Student: Which surface does this nanobody cover on its target, a nuclear transport factor 2 family protein from Streptomyces?

The target sequence is: MSHDYQAIVEKFIDVANEADDTRRRALIDALFTEDAEYCDPDAQLVGRDAIDAYLGRLSKNFPPGLSFGLTAKVNGHHDQARFSWQFGRPGAAVAGGTDVIIIEGQRVKRLHAFFN

The starting nanobody is: QLQLVETGGGLVKPGGSLRLSCVVSGFTISNYIMAWVRQAPGKELEWVSSINRITGVKYYEDSVKGRFTISTDNAKNTLYLQMSSLKPEDTAVYYCARFTLNIDEENLLHWGQGTQVTVSS

Co-folded model of the target and the binder:
Amino acid sequence: MSHDYQAIVEKFIDVANEADDTRRRALIDALFTEDAEYCDPDAQLVGRDAIDAYLGRLSKNFPPGLSFGLTAKVNGHHDQARFSWQFGRPGAAVAGGTDVIIIEGQRVKRLHAFFN
Amino acid sequence: QLQLVETGGGLVKPGGSLRLSCVVSGFTISNYIMAWVRQAPGKELEWVSSINRITGVKYYEDSVKGRFTISTDNAKNTLYLQMSSLKPEDTAVYYCARFTLNIDEENLLHWGQGTQVTVSS
Repeated sequence: MSHDYQAIVEKFIDVANEADDTRRRALIDALFTEDAEYCDPDAQLVGRDAIDAYLGRLSKNFPPGLSFGLTAKVNGHHDQARFSWQFGRPGAAVAGGTDVIIIEGQRVKRLHAFFN
Repeated sequence: QLQLVETGGGLVKPGGSLRLSCVVSGFTISNYIMAWVRQAPGKELEWVSSINRITGVKYYEDSVKGRFTISTDNAKNTLYLQMSSLKPEDTAVYYCARFTLNIDEENLLHWGQGTQVTVSS
């Protein structure tokens, strides 16, 4: 079994930025395990339905022109990876954070997010 | 109920300095990103600088780096923007803003009334 940590995390960034309900749900079904856990300072969620609803509300309410982006190459080993992100425009971040994911069967089983 | 009140604007010559203040009331214990945004006449809103009030991590738009400094005094619930080496291009209404990614908030941005900064000879 191989993990392309960069590809997995890039797909998560795509999920986080996808405001279209149909496209986002398809991305989530491919990316997360059925019982995935998602935790940030404001939410603790279990399952694709909850993650989809939460991320959809966020992306539909982004200020115009702002989105998530990776700020460095993803660092992963074994079944886990750590990545850093910004929220803003390229070159004009307004927030940032660092997340850890746990990988199961090429999918995200857990995601833990922290603001910088 | 959150309120943001900006002060400190005014007329200043190029090369001068101003310090903007924003008094915040009604905030919660959640981590919040506070920011300064500006709008020049006929222009879109421009994100100037932000700070995480808990961690102290700061961000600056490229055009103000080295000239502007964002800071907080958490005991006074006050956000500051120290502006130096001011240019005519900095002329704008400056707003204090709170940004959050908390989905329980109906608005990701809350704005103050703004304070006018005019840089001209």

Tutor: It covers a largely hydrophobic patch formed by several strands, a neighboring helix and nearby loops. All structures and outcomes here are computed predictions, and none comes from an experiment. Residues are numbered sequentially along each chain, without an antibody numbering scheme. Each mutant is made from, and compared with, the best design so far, called the incumbent.

Student: What does N102R do in the binder's CDR3?

Tutor: It scores about level with the starting design, which remains the incumbent. Like asparagine, arginine rests against target D42, and it adds a backbone hydrogen bond to target R57. Meanwhile binder F99 loses target F87 and binder L108 loses target F62, so gains and losses may cancel.

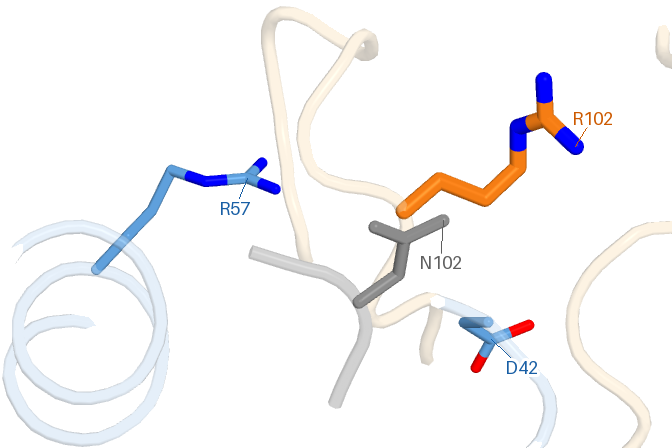
N102R beside target D42 and R57, with the old binder laid onto the new pose, the old side chain gray, the new one orange and target residues blue. Here and below, any dashes link polar atoms that lie close in one sampled model; the text follows the consensus of the predictions, so the two can differ.

Student: And I33V, in CDR1?

Tutor: That mutant comes out behind in the prediction. Both isoleucine and valine only graze target V94, but binder V57 loses target N116 and binder Y59 loses V94. The extra carbon of isoleucine may help support the neighboring CDR2.

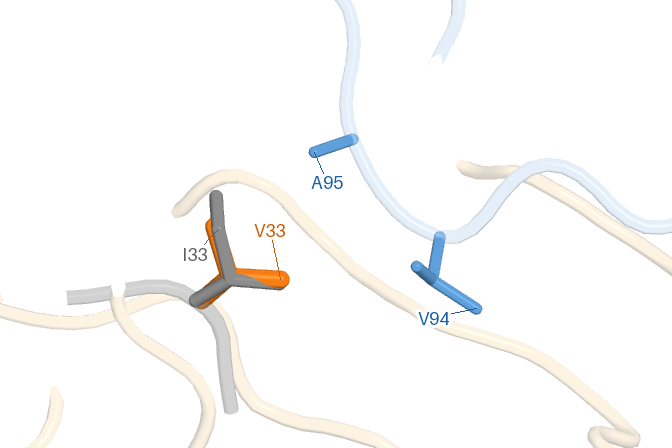
I33V with target V94 and A95.

Student: What about I33M at the same position?

Tutor: Computed binding goes down here too. Methionine reaches target A95, whereas isoleucine hardly meets the target, so the contacts don't explain the drop. With both a shorter and a more flexible replacement behind, isoleucine's particular shape may matter, and I33 stays.

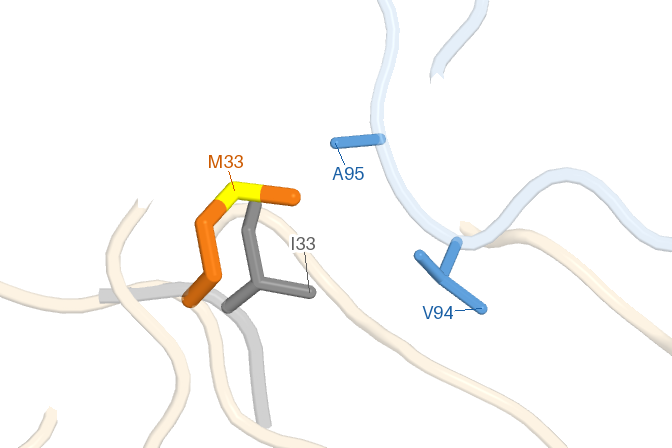
I33M with target V94 and A95.

Student: How does N52D+L101I fare, changing CDR2 and CDR3 together?

Tutor: It scores far below the incumbent. Originally, binder N52 hydrogen-bonds to the backbone of target N116, and binder L101 lies against target L58 and F115. The mutant cannot be placed reliably on the target, so its contacts are unknown. Aspartate gives up a hydrogen-bond donor and isoleucine branches closer to the backbone than leucine; either or both could be responsible.

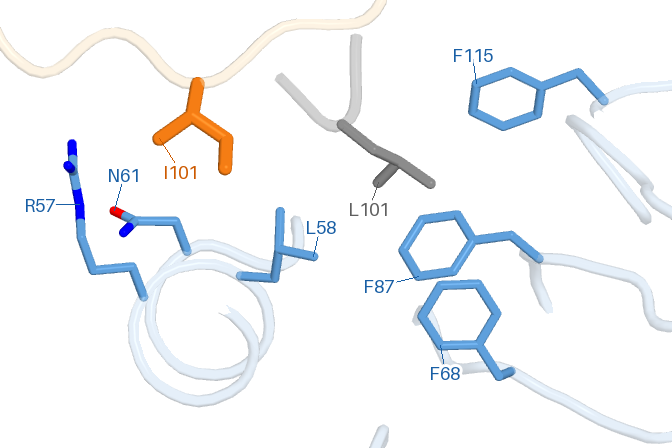
L101I, with the mutant laid onto the earlier design's pose, among target R57, L58, N61, F68, F87 and F115.

Student: What happens with N102K?

Tutor: Computed binding is essentially unchanged, and N102 is kept. Lysine touches target D42 just as asparagine does. A positive charge near an aspartate looks attractive, yet neither lysine nor arginine forms a modelled salt bridge here.

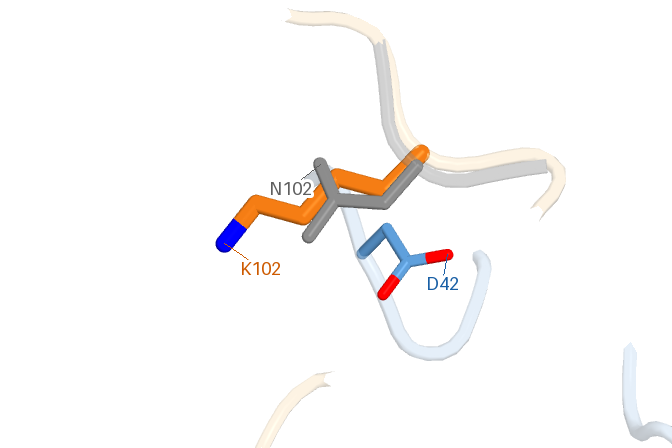
N102K next to target D42.

Student: And D104Y, further along CDR3?

Tutor: This mutation is expected to enhance affinity, and the mutant becomes the incumbent. Aspartate has no steady partner on the target, whereas tyrosine settles against target D42 and Y54. The pose also shifts: binder Y59 gains a hydrogen bond to target N116, framework E61 meets target A92, and framework D62 forms a backbone-to-backbone hydrogen bond with target G91, while binder L108 leaves target F62. The benefit could come from the ring's packing, the removal of a negative charge near D42, or the new seating.

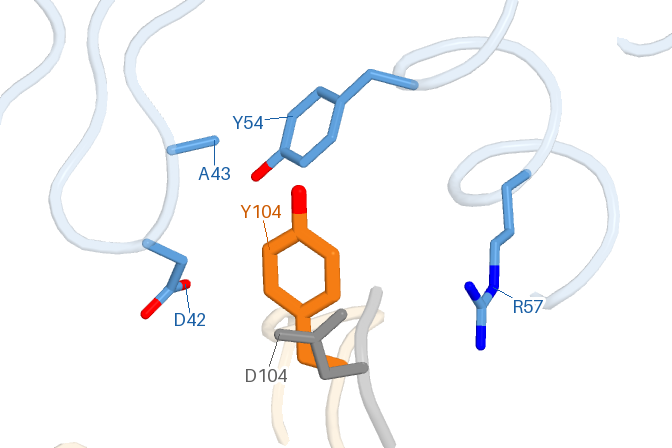
D104Y with target D42, A43, Y54 and R57.

Student: With Y104 in place, what does Y59L+N102Q do?

Tutor: It falls far behind in the prediction. In CDR2, Y59 lies along target A93, V94 and A95 and hydrogen-bonds to target N116 and the G96 backbone. Leucine touches A92, A93 and V94, but its side chain cannot make those bonds. The pose shifts, binder S50 loses its bond to the V94 backbone, and framework W47 trades target P63 and V94 for R89. Glutamine at 102 keeps the D42 contact, so Y59L seems the likelier cause, though the pair doesn't isolate it.

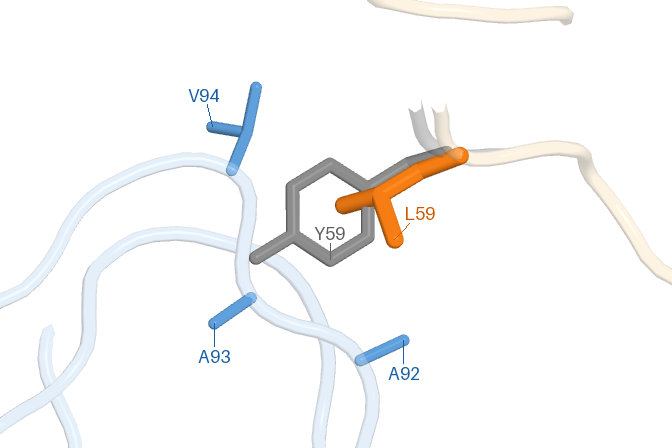
Y59L near target A92, A93 and V94, with the old binder laid onto the new pose.

Student: What about I103P in CDR3?

Tutor: It scores above the incumbent and is carried forward with Y104. Proline keeps isoleucine's contacts with Y54, R57 and L58 on the target helix, including the backbone hydrogen bond to R57. Nearby, binder L101 now reaches target W85. Because proline restricts the backbone, it may hold the loop in a shape that seats L101 better.

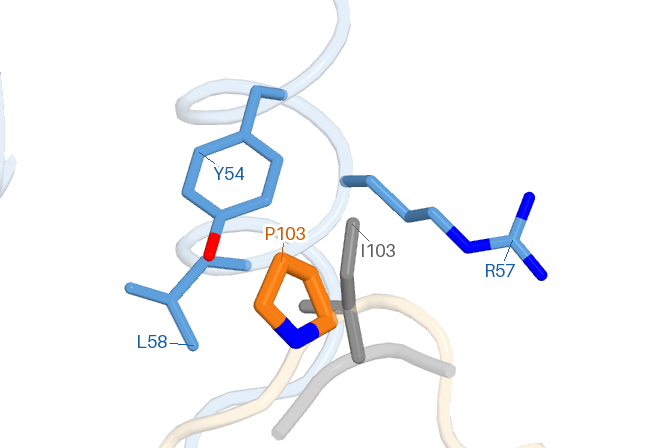
I103P with target Y54, R57 and L58.

Student: How does N102S+P103Q compare?

Tutor: Computed binding drops sharply. Serine exchanges the contact with target D42 for a backbone hydrogen bond to target R57, while glutamine keeps only Y54 of proline's helix partners. Binder L101 loses target W85, binder F99 loses target V94, and binder Y59 loses its bond to target N116. That fits the idea of proline organizing the loop, although serine may share the blame.

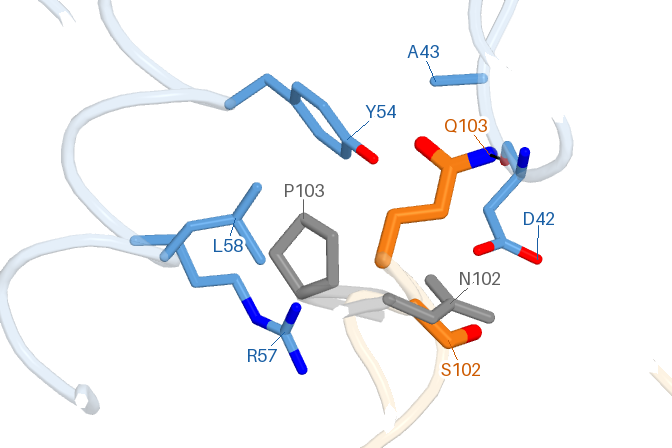
N102S+P103Q with target D42, A43, Y54, R57 and L58.

Student: And S50F, in CDR2?

Tutor: It is expected to hurt a great deal. Serine sits against target V94 and hydrogen-bonds to its backbone. Phenylalanine touches target A93 and V94 but lacks that bond, and binder Y59 loses its packing along A93, V94 and A95. The large ring probably crowds its neighbor off the strand.

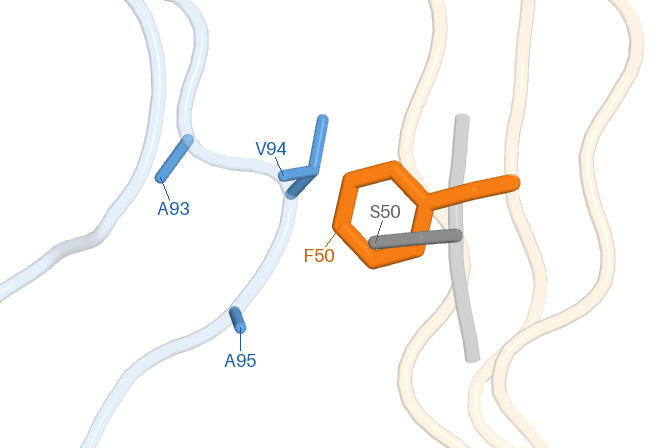
S50F with target A93, V94 and A95.

Student: What does F99L do in CDR3?

Tutor: The prediction is roughly a tie, so F99 stays. Phenylalanine contacts target P63, F87 and V94, and leucine retains P63 and F87. A smaller hydrophobic side chain apparently does most of the same job.

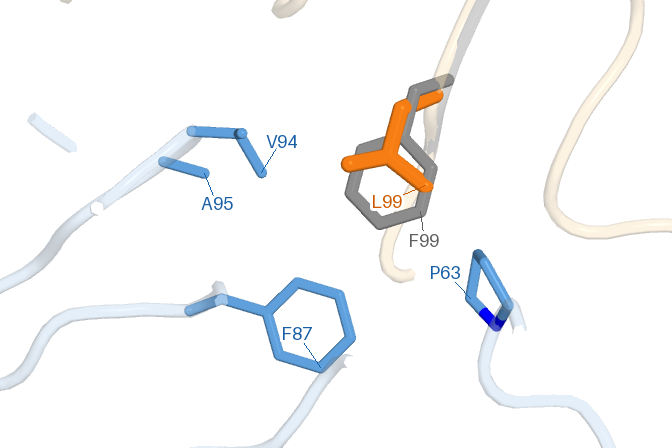
F99L with target P63, F87, V94 and A95.

Student: What about Y59V on its own?

Tutor: That is expected to reduce affinity greatly. Of tyrosine's partners, valine keeps only target A93, giving up V94, A95 and the hydrogen bonds to G96 and N116. Framework W47 and D62 also lose their packing against target P63 and G91, respectively. This single mutation suggests that the site needs tyrosine's reach, its hydroxyl, or both.

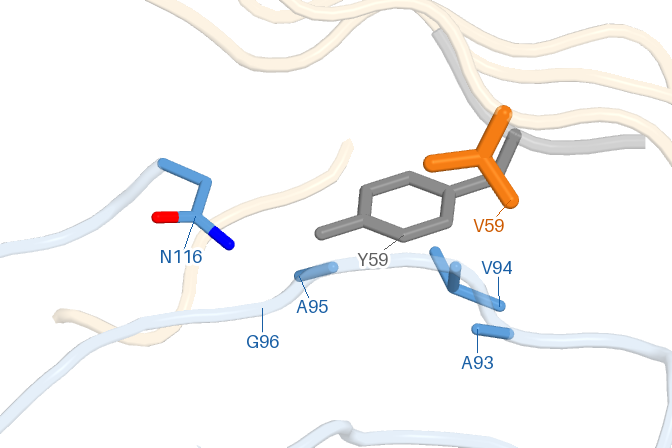
Y59V with target A93, V94, A95, G96 and N116.

Student: How does Y104L fare?

Tutor: It scores about the same as the incumbent, which keeps its place. In that design, binder Y104 touches target A43 and Y54; leucine holds on to Y54 alone. An aromatic ring therefore seems optional here.

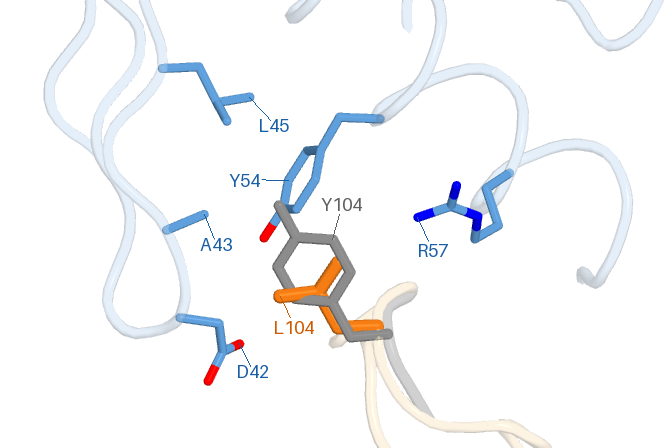
Y104L with target D42, A43, L45, Y54 and R57.

Student: And Y104G?

Tutor: Glycine comes out behind in the prediction. With no side chain, it loses target A43 and Y54 and only brushes R57. Taken with aspartate, leucine and tyrosine, this suggests that the position benefits from hydrophobic bulk against Y54. Glycine may also loosen the loop.

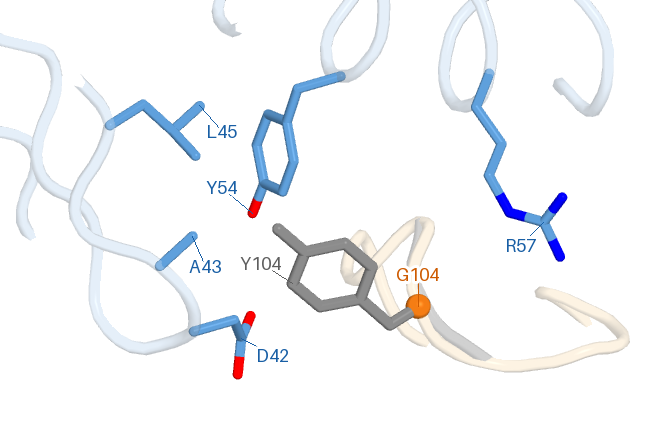
Y104G with target D42, A43, L45, Y54 and R57.

Student: What happens with Y59I+L101W?

Tutor: This mutant scores far below the incumbent. Isoleucine touches target A93 and A95 but makes none of tyrosine's hydrogen bonds. Binder L101 nestles among target L58, F68, W85, F87 and F115; tryptophan keeps the aromatic partners but swaps L58 for A95. Binder W47, N52 and E61 lose packing contacts as well. Given Y59V, removing tyrosine could be enough to explain the fall, so tryptophan's own effect is unresolved.

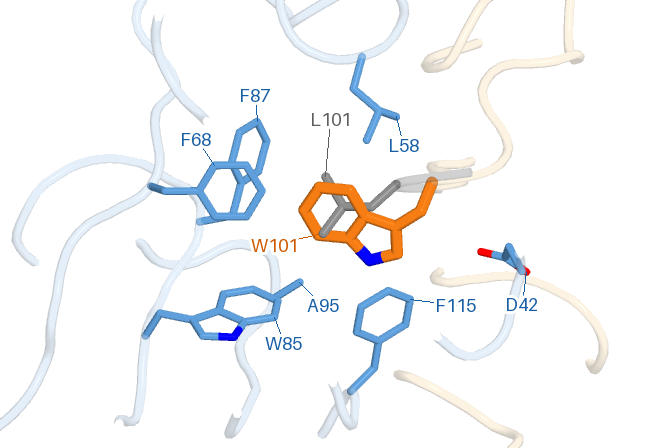
L101W among target D42, L58, F68, W85, F87, A95 and F115.

Student: And N52R+R53P, in CDR2?

Tutor: Computed binding goes up, making this mutant the incumbent. Asparagine at 52 touches target N116 and bonds to its backbone, whereas arginine bonds to the backbone of target F115. Position 53 has no steady target contact as either arginine or proline. The new bond may help, or proline may favorably shape CDR2, but neither mutation can be credited separately.

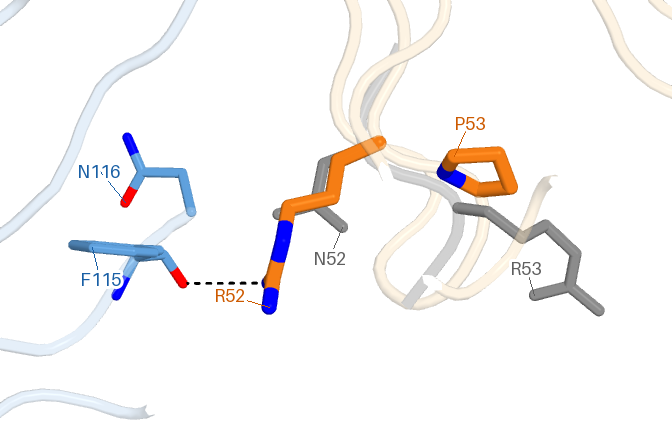
N52R+R53P with target F115 and N116.

Student: Which design is best overall?

Tutor: The one carrying N52R+R53P+I103P+D104Y. It comes out far ahead of the start in the prediction, and its interface is modelled with confidence.

Its sequence is: QLQLVETGGGLVKPGGSLRLSCVVSGFTISNYIMAWVRQAPGKELEWVSSIRPITGVKYYEDSVKGRFTISTDNAKNTLYLQMSSLKPEDTAVYYCARFTLNPYEENLLHWGQGTQVTVSS

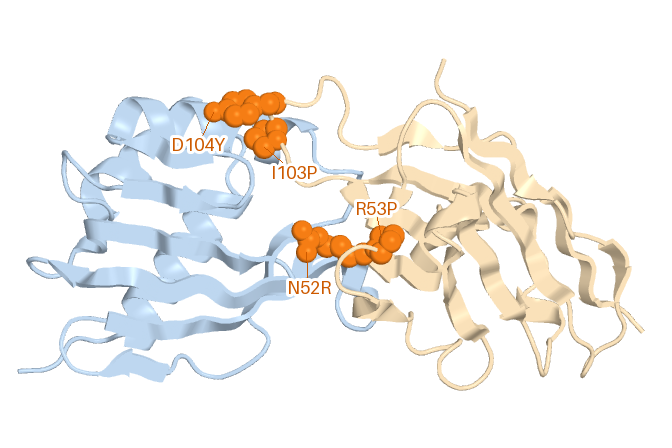
The whole final complex, with the target pale blue, the binder pale orange and side chains that differ from the start as orange spheres.

Student: So what does this target want from a binder?

Tutor: Along the target strand from A93 to G96, the predictions favor close packing combined with hydrogen bonds to the backbone. CDR2 supplies both through a small serine at 50 and tyrosine at 59. Binder R52, which reaches the target F115 backbone, is favored together with P53. The framework joins in, with W47 against target P63, L66 and V94, and E44 in a salt bridge with target R89.

In CDR3, the favored design has leucine at 101 in the target's aromatic pocket, proline at 103 against the helix, and tyrosine or leucine at 104 against target Y54. Binder position 99 accepts phenylalanine or leucine, and a positive charge at 102 brings no clear predicted gain.

The predictions argue against a bulky ring at binder position 50, aliphatic replacements for Y59, glycine or aspartate at 104, and valine or methionine in place of I33. They also disfavor N52D+L101I and N102S+P103Q, each judged only as a pair.